The target is HicA, the toxin of a toxin-antitoxin system from Actinomycetes.

Target sequence: MDKDLRKVLEEAERQGFSVKRTRKGHYQVRNAENVVVAVFSGTASDHRSLRNGIAQLKRAGFIWR

Starting nanobody, numbered sequentially along the chain: EVQLLESGGGEVQPGGSLRLSCAASGFTFSGWFMSWYRQAPGKQREWVSIITDNGITVYAESVKGRFTISRDNAKNTLYLQMSSLRAEDTAVYYCARLKKGGDYGKPRSYDYWGQGTLVTVKP

A model of the two together, with the target as the first chain:
Amino acid sequence: MDKDLRKVLEEAERQGFSVKRTRKGHYQVRNAENVVVAVFSGTASDHRSLRNGIAQLKRAGFIWR
Amino acid sequence: EVQLLESGGGEVQPGGSLRLSCAASGFTFSGWFMSWYRQAPGKQREWVSIITDNGITVYAESVKGRFTISRDNAKNTLYLQMSSLRAEDTAVYYCARLKKGGDYGKPRSYDYWGQGTLVTVKP
């Protein structure tokens, strides 16, 4: 797992979101109501893709930097 | 039982300052994200600011640069320092505890609320 992606997903879990890896190697992030609010690629070598996932999470209440 | 008790509201002239306090009890305060909300007469509750358990702060655009949220975990107390107050800041101010994994912008994501403290900015 990419280092930056790992940091984002770990903080999401700390804030009470849940993270599940799919069979395709993506990471689904769910809120307390079990709704998927963001999806991250397991190969997040594209900074734009990581930023888009963070923006999805922020719209659901995630607090990042 | 979880309790949140706001204080420090009052009347103030435009441009004035007030400091609100919220005394928390019945839970491990330091482990929780805490927000201030406000409600003007006839309007819905509006999110003002949040502080995380480790001190990261976020503000509504309408208060950014004028209000400062802070916490003192040793005193189980949340604060809101308000400066450059305007008539539109007149409201009842509430502190609230965010449910884990909740959306801080949605009132129903909060499981406990204080009774509120009234801030009146005179025209």

Every structure and effect on binding here comes from a computer model's assessment of the interface, and none is measured.

## Round 1: Position 33

What happens when the binder's CDR1 loop is edited from phenylalanine 33 to leucine? The design is predicted to bind better and becomes the baseline, the running best on which edits are made. Phe33 rests against the target's Gln15 and Ile63, while the smaller Leu33 only grazes Ile63. The contacts do not explain the gain.

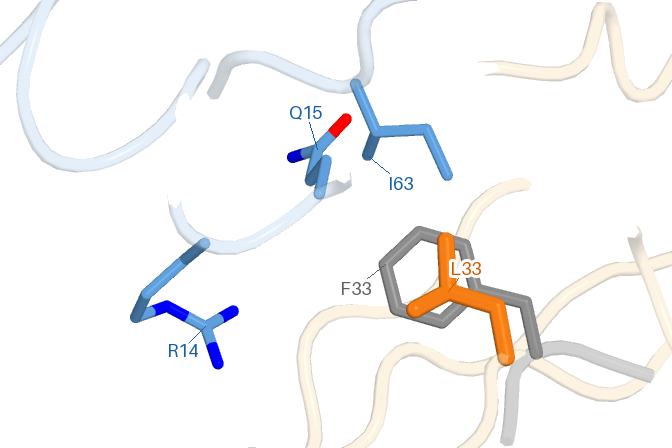
Phenylalanine 33 (gray) to leucine (orange), with target Arg14, Gln15 and Ile63 in blue. The close-ups each come from a single predicted structure, whose polar contacts are dashed; the description keeps to bonds found in a majority of the models.

## Round 2: Positions 52 and 102

How does the binder fare with threonine 52 to isoleucine in CDR2, plus glycine 102 to tyrosine in CDR3? It is predicted to bind worse, so neither edit stays. Ile52 meets target Ile63 just as threonine does. Gly102 skims the target's Ala60 and Gly61, whereas Tyr102 lies against its Ala32 and Glu33. Either larger side chain could be responsible.

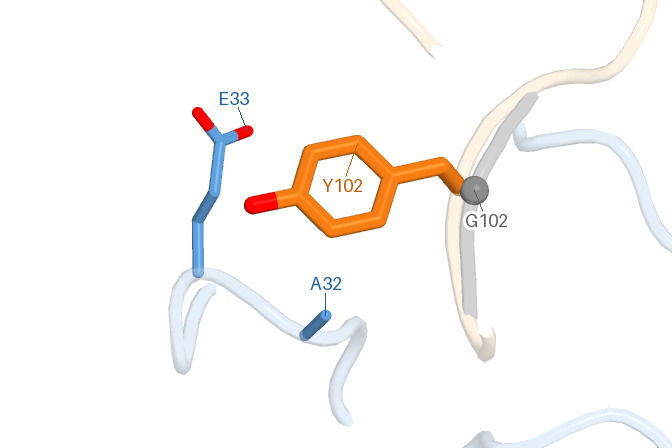
Glycine 102 to tyrosine, beside target Ala32 and Glu33.

## Round 3: Position 105

What about glycine 105 to arginine, further along the binder's CDR3? Predicted binding improves, and Arg105 joins the baseline. Glycine has no lasting contact here, but arginine hydrogen bonds to the backbone of target Arg59. Its long side chain probably carries a hydrogen bond donor to a carbonyl that is otherwise out of reach.

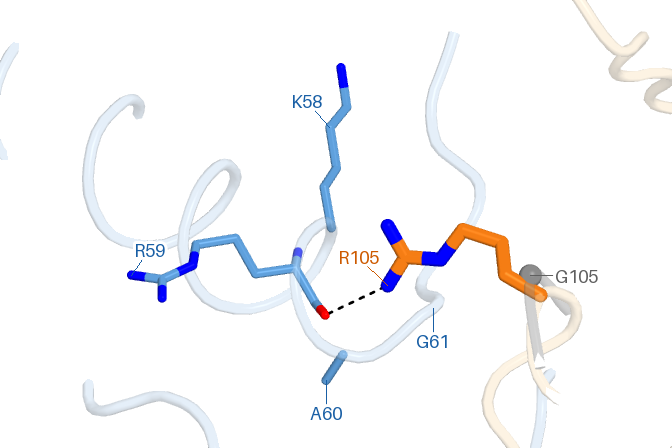
Glycine 105 to arginine, with target Lys58, Arg59, Ala60 and Gly61.

## Round 4: Position 99

Does lysine 99 to arginine in the binder's CDR3 make a difference? The design is predicted to bind about as well as the baseline, which keeps Lys99. Both side chains are positive, and neither settles against the target.

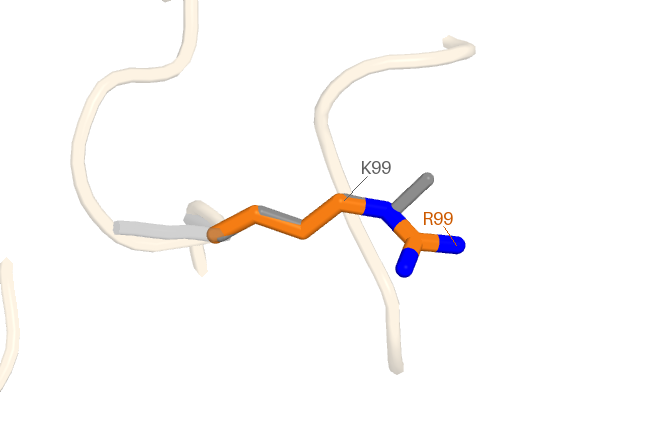
Lysine 99 to arginine, with no target residue close enough to draw.

## Round 5: Position 108

What comes of arginine 108 to serine, also in the binder's CDR3? Predicted binding is essentially unchanged, and the baseline stands. Neither residue consistently touches the target, which may be why losing a long, charged side chain matters so little.

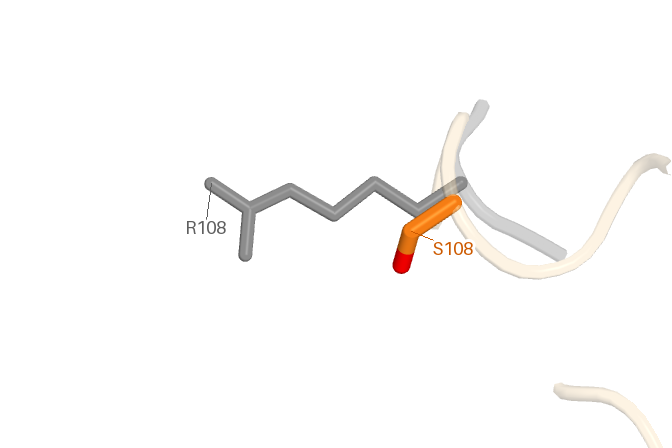
Arginine 108 to serine, with no target residue in range.

## Round 6: Position 105

How does the binder respond to arginine 105 to tryptophan? It is predicted to bind far worse, so Arg105 stays. Arginine bonds to the backbone of target Arg59, but with tryptophan the binder cannot be placed reliably at all. A rigid, bulky ring may be a poor substitute for a flexible donor, though there are no trustworthy contacts to check.

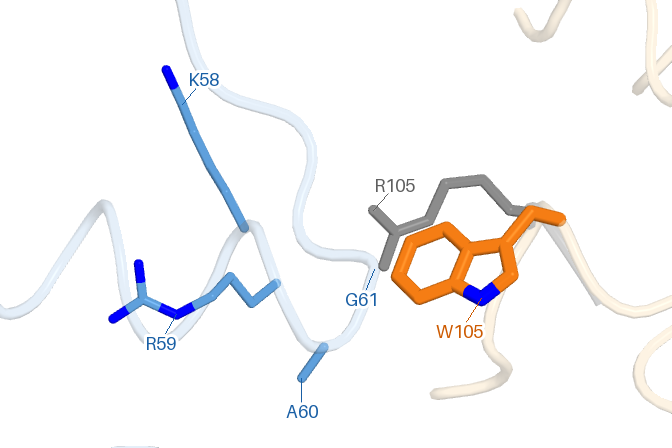
Arginine 105 to tryptophan, with target Lys58, Arg59, Ala60 and Gly61.

## Round 7: Position 103

What does aspartate 103 to tyrosine do in the binder's CDR3? Predicted binding is much worse, and the edit is dropped. Asp103 sits against target Ala60, and Tyr103 extends that contact to Gly61. Meanwhile, the binder's Arg105 loses its bond to the backbone of target Arg59, suggesting that the ring fits at a neighbor's expense.

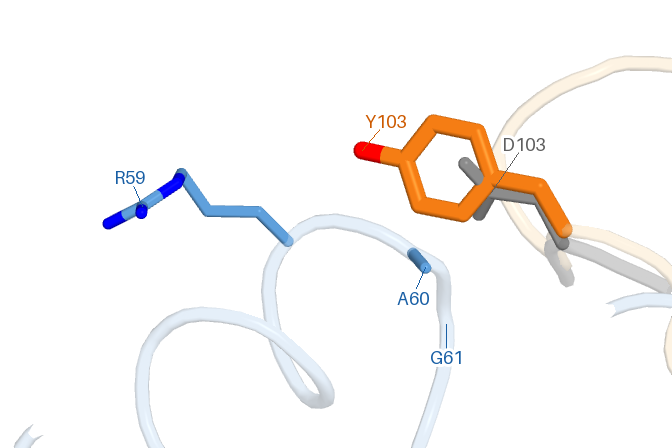
Aspartate 103 to tyrosine, near target Arg59, Ala60 and Gly61.

## Round 8: Position 101

What if the binder's CDR3 takes glycine 101 to serine? This version is predicted to bind far worse and is set aside. The backbone of Gly101 hydrogen bonds directly to the backbones of target Gln15 and Ala32. Ser101 still bonds to those residues, and also presses against the target's Gly16, Phe17 and Asn31. Where backbones approach so closely, extra contact may mean crowding.

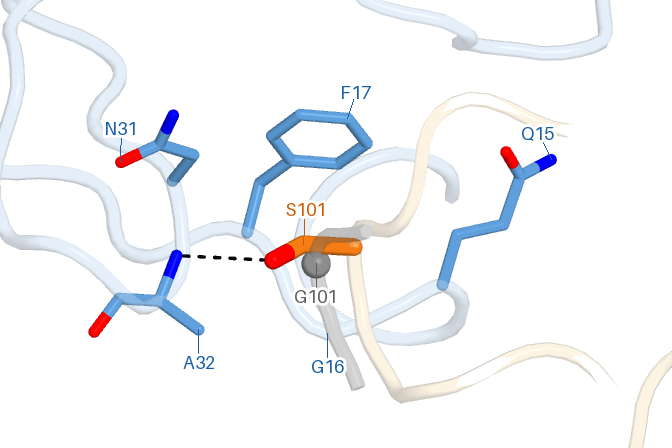
Glycine 101 to serine, among target Gln15, Gly16, Phe17, Asn31 and Ala32.

## Round 9: Position 101

And glycine 101 to histidine? The binder is predicted to bind worse than the baseline, so glycine stays. His101 bonds to the backbone of target Gln15 and touches Gly16, but glycine's link to Ala32 is gone.

The binder also shifts. Its Asn54 hydrogen bonds to target Glu11, its Ile56 meets target Glu11 and Trp64, and its Asp103 leaves target Ala60. The new contacts apparently do not make up for the old fit.

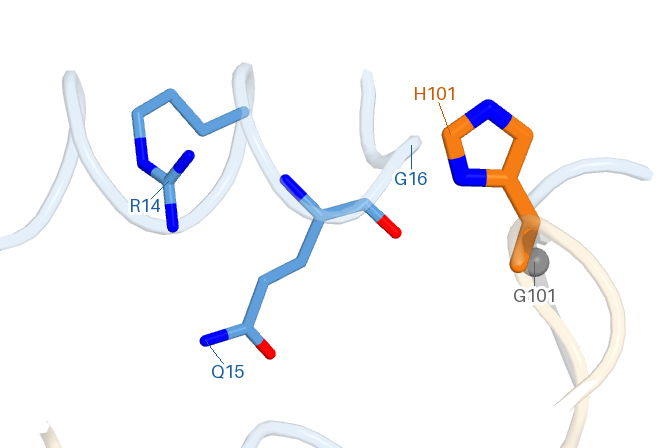
Glycine 101 to histidine, with the old binder laid onto the new pose near target Arg14, Gln15 and Gly16.

## Round 10: Position 101

How does glycine 101 to alanine compare? Predicted binding is worse, and the baseline holds. The binder's Ala101 keeps the backbone bond to target Gln15 and nestles against Gly16, Phe17, Asn31 and Ala32, but no longer bonds to Ala32. Binder Val58 also comes away from target Ile63. Even a methyl group seems to disturb the fit.

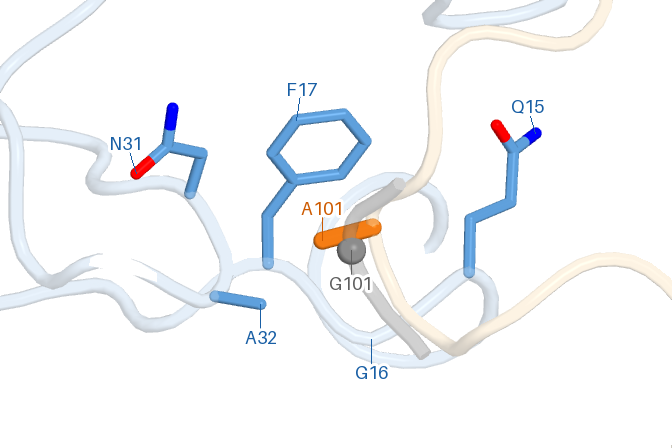
Glycine 101 to alanine, among target Gln15, Gly16, Phe17, Asn31 and Ala32.

## Round 11: Positions 54 and 104

What follows from asparagine 54 to aspartate in the binder's CDR2, together with tyrosine 104 to glutamine in CDR3? The design is predicted to bind far worse, and both edits are discarded. In the baseline, Asn54 hydrogen bonds to target Arg14, and Tyr104 covers target Gly61 and Ile63. The edited binder has no dependable modelled position. Losing the ring is a plausible cause, but this round cannot separate the edits.

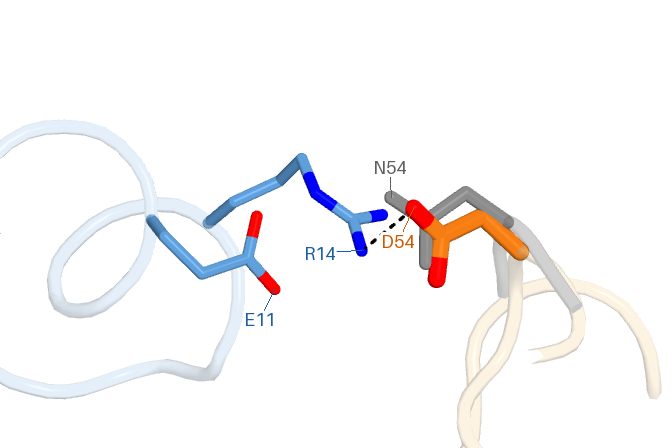
Asparagine 54 to aspartate, with target Glu11 and Arg14.

## Round 12: Position 54

Where does asparagine 54 to glutamate leave the binder? It is predicted to bind worse, so Asn54 remains. Glu54 lies along target Arg14 and replaces the hydrogen bond with a salt bridge, but it also comes close to the negative target residue Glu11. Repulsion there may outweigh the attraction.

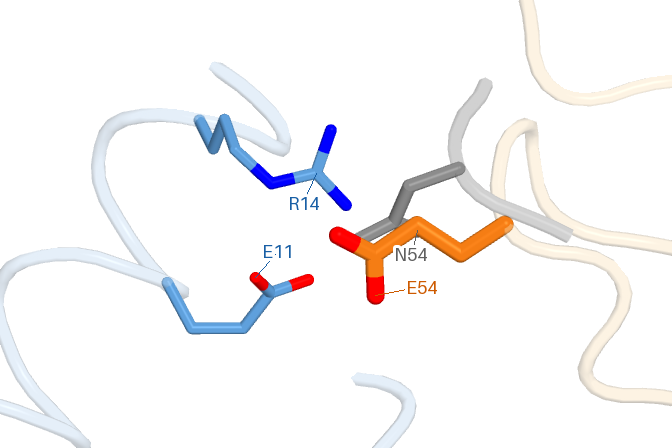
Asparagine 54 to glutamate, with target Glu11 and Arg14.

## Round 13: Positions 33 and 108

What happens when the binder combines leucine 33 to phenylalanine with arginine 108 to serine? It is predicted to bind better, and both edits enter the baseline. Where Leu33 only brushes target Ile63, Phe33 rests on Gln15 and Ile63. Position 108 still has no stable contact. Elsewhere, binder Arg105 gains a bond to the backbone of target Lys58, while binder Asn54 loses its bond to target Arg14.

Ser108 alone changes little in round 5, which points to phenylalanine or the combination. Since round 1 favors leucine, the preference at position 33 seems to depend on the rest of the binder.

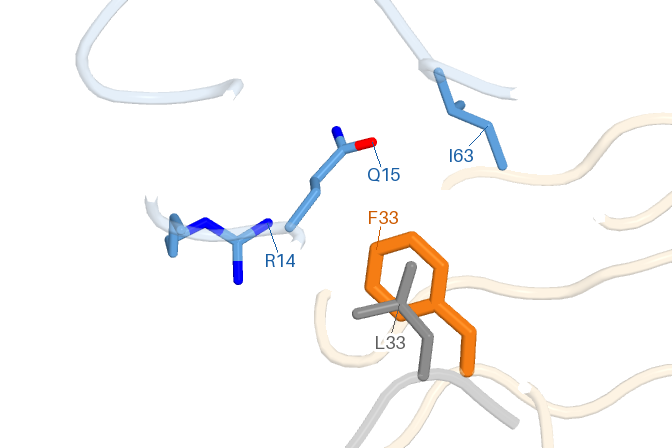
Leucine 33 to phenylalanine, with target Arg14, Gln15 and Ile63.

## Round 14: Positions 101 and 104

How do glycine 101 to alanine and tyrosine 104 to arginine affect the binder? Predicted binding falls sharply, and neither is kept. Ala101 holds the backbone bond to target Gln15 and touches Gly16 and Phe17, but loses the bond to Ala32. Arg104 hardly reaches target Gly61 and Ile63, which tyrosine covers, and binder Arg105 lets go of target Lys58. Both edits may contribute.

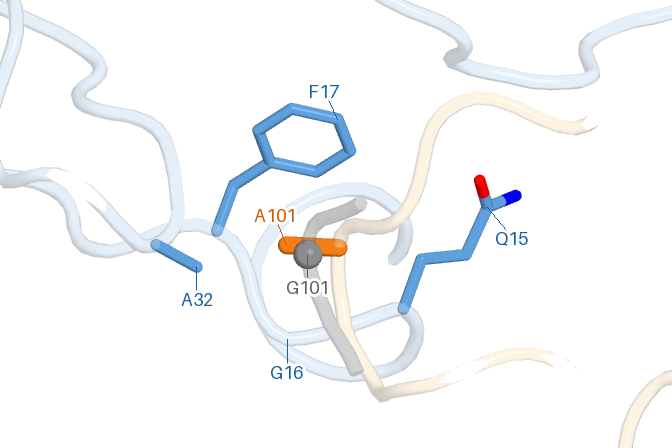
Glycine 101 to alanine, near target Gln15, Gly16, Phe17 and Ala32.

## Round 15: Position 102

What is the effect of glycine 102 to leucine? The binder is predicted to bind better, making this the new baseline. Gly102 has only glancing contact with target Ala60 and Gly61, while Leu102 settles against target Ala32 and Glu33, probably covering their nonpolar carbons. Tyrosine reaches the same residues in round 2, so that loss may reflect its shape or the accompanying edit.

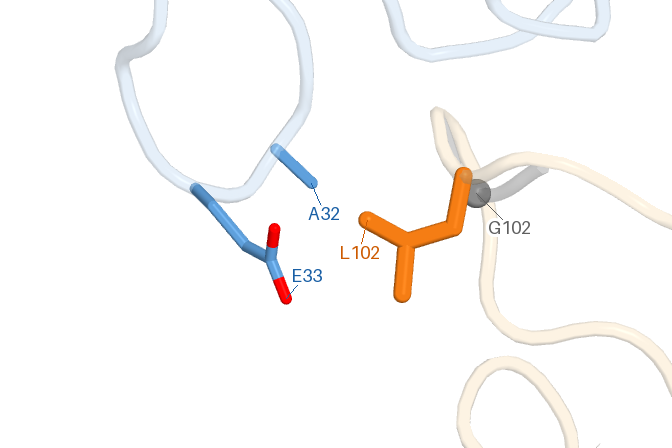
Glycine 102 to leucine, beside target Ala32 and Glu33.

## Round 16: Position 101

What about glycine 101 to leucine, next door in the binder? Much worse binding is predicted, and Gly101 stays. Leu101 touches target Gly16 and Ala32 but lacks glycine's backbone bonds. Binder Leu102 separates from target Ala32 and Glu33, and binder Asp103 from target Ala60. Although binder Asn54 gains bonds to target Glu11 and Arg14, the added bulk appears to pry CDR3 out of place.

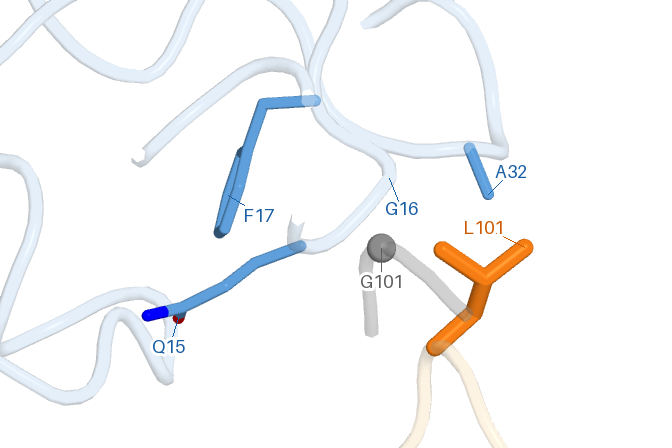
Glycine 101 to leucine, near target Gln15, Gly16, Phe17 and Ala32.

## Round 17: Position 103

How does the binder take aspartate 103 to asparagine? It is predicted to bind about the same, so the baseline keeps Asp103. Both residues sit against target Ala60 and Gly61, and asparagine adds a hydrogen bond to the backbone of target Arg59. Alongside round 7, this suggests that size matters more here than charge.

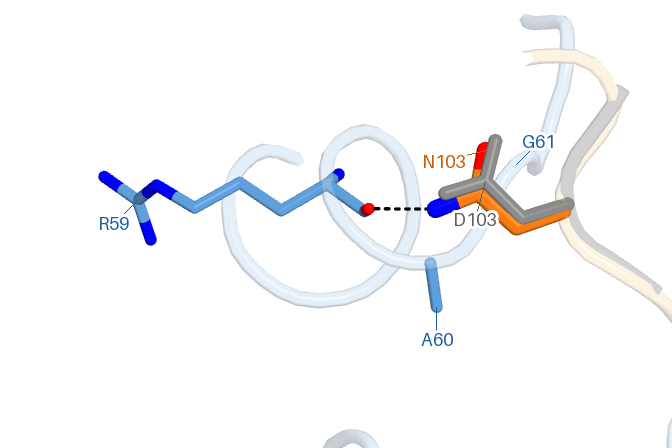
Aspartate 103 to asparagine, near target Arg59, Ala60 and Gly61.

## Round 18: Positions 54 and 101

What if the binder pairs asparagine 54 to aspartate with glycine 101 to serine? The design is predicted to bind far worse and is not carried forward. Asp54 turns a faint contact with target Arg14 into a salt bridge. Ser101 bonds to target Gln15 and Ala32 but again presses on Gly16, Phe17 and Asn31. Binder Leu102 slides from target Ala32 to Asn31, and binder Asp103 loses target Gly61. Round 8 makes serine the likelier cause.

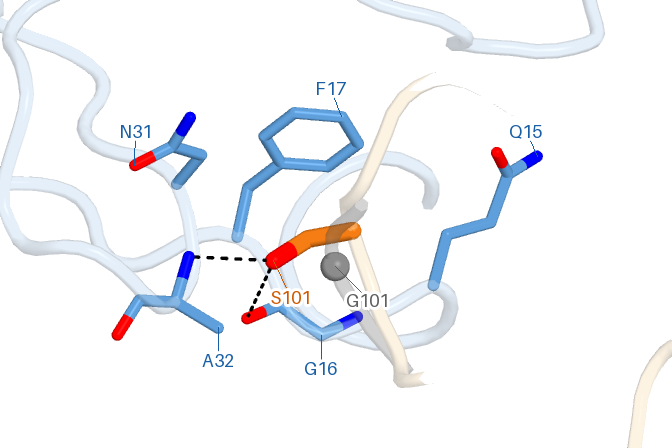
Glycine 101 to serine, among target Gln15, Gly16, Phe17, Asn31 and Ala32.

## Round 19: Position 54

What does asparagine 54 to aspartate do alone? Predicted binding stays about level, and the baseline is unchanged. The binder's Asp54 forms a salt bridge with target Arg14, which asparagine scarcely touches, yet brings no clear benefit. This suggests that the losses in rounds 11 and 18 come mainly from the partner edits.

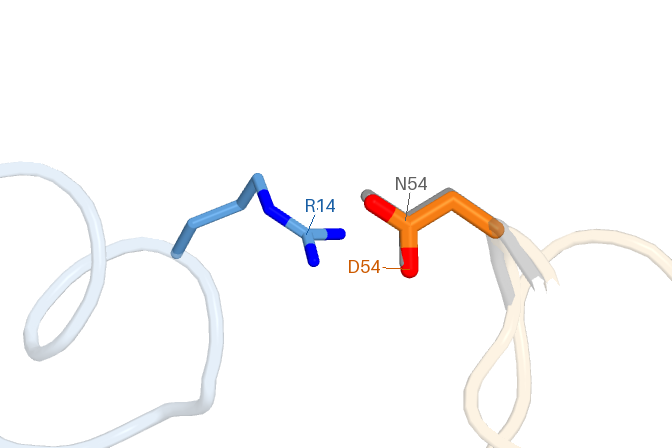
Asparagine 54 to aspartate, beside target Arg14.

## What this target wants

The best design comes from round 15 and is predicted to bind far better than the start. It carries glycine 102 to leucine, glycine 105 to arginine and arginine 108 to serine.

Final sequence: EVQLLESGGGEVQPGGSLRLSCAASGFTFSGWFMSWYRQAPGKQREWVSIITDNGITVYAESVKGRFTISRDNAKNTLYLQMSSLRAEDTAVYYCARLKKGLDYRKPSSYDYWGQGTLVTVKP

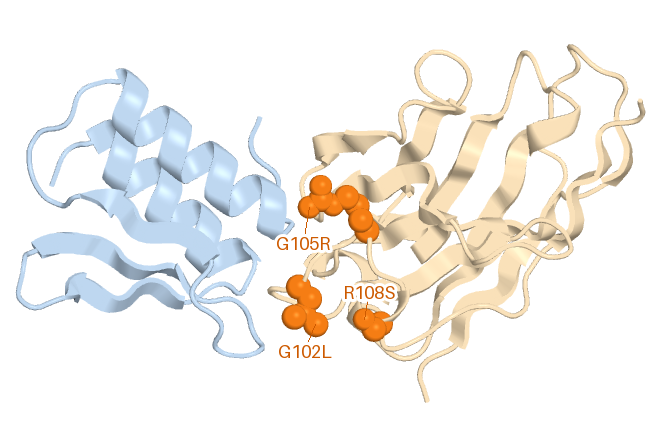
The final complex, with the target in pale blue, the binder in pale orange and side chains that differ from the start as orange spheres.

The predictions favor a binder whose CDR3 lies close against the target's backbone. That means glycine at 101, bonding to target Gln15 and Ala32, followed by leucine at 102 against target Ala32 and Glu33. Position 103 suits a compact aspartate or asparagine. Tyr104 appears worth keeping over target Gly61 and Ile63, though it is only replaced in paired edits. Position 105 suits arginine, a long donor that reaches the backbones of target Lys58 and Arg59.

Outside that loop, the binder's Phe33, Ile50, Thr52, Ile56 and Val58 form a largely nonpolar patch around target Ile63, and its Asp53 makes a salt bridge with target Arg14. Binder positions 99 and 108 lie off the interface and tolerate the edits tried.

The predictions argue against a side chain at binder position 101, a bulky ring at 103 or 105, and glutamate at 54. On this target, an added contact is not expected to help if it displaces the backbone hydrogen bonds that hold CDR3 in place.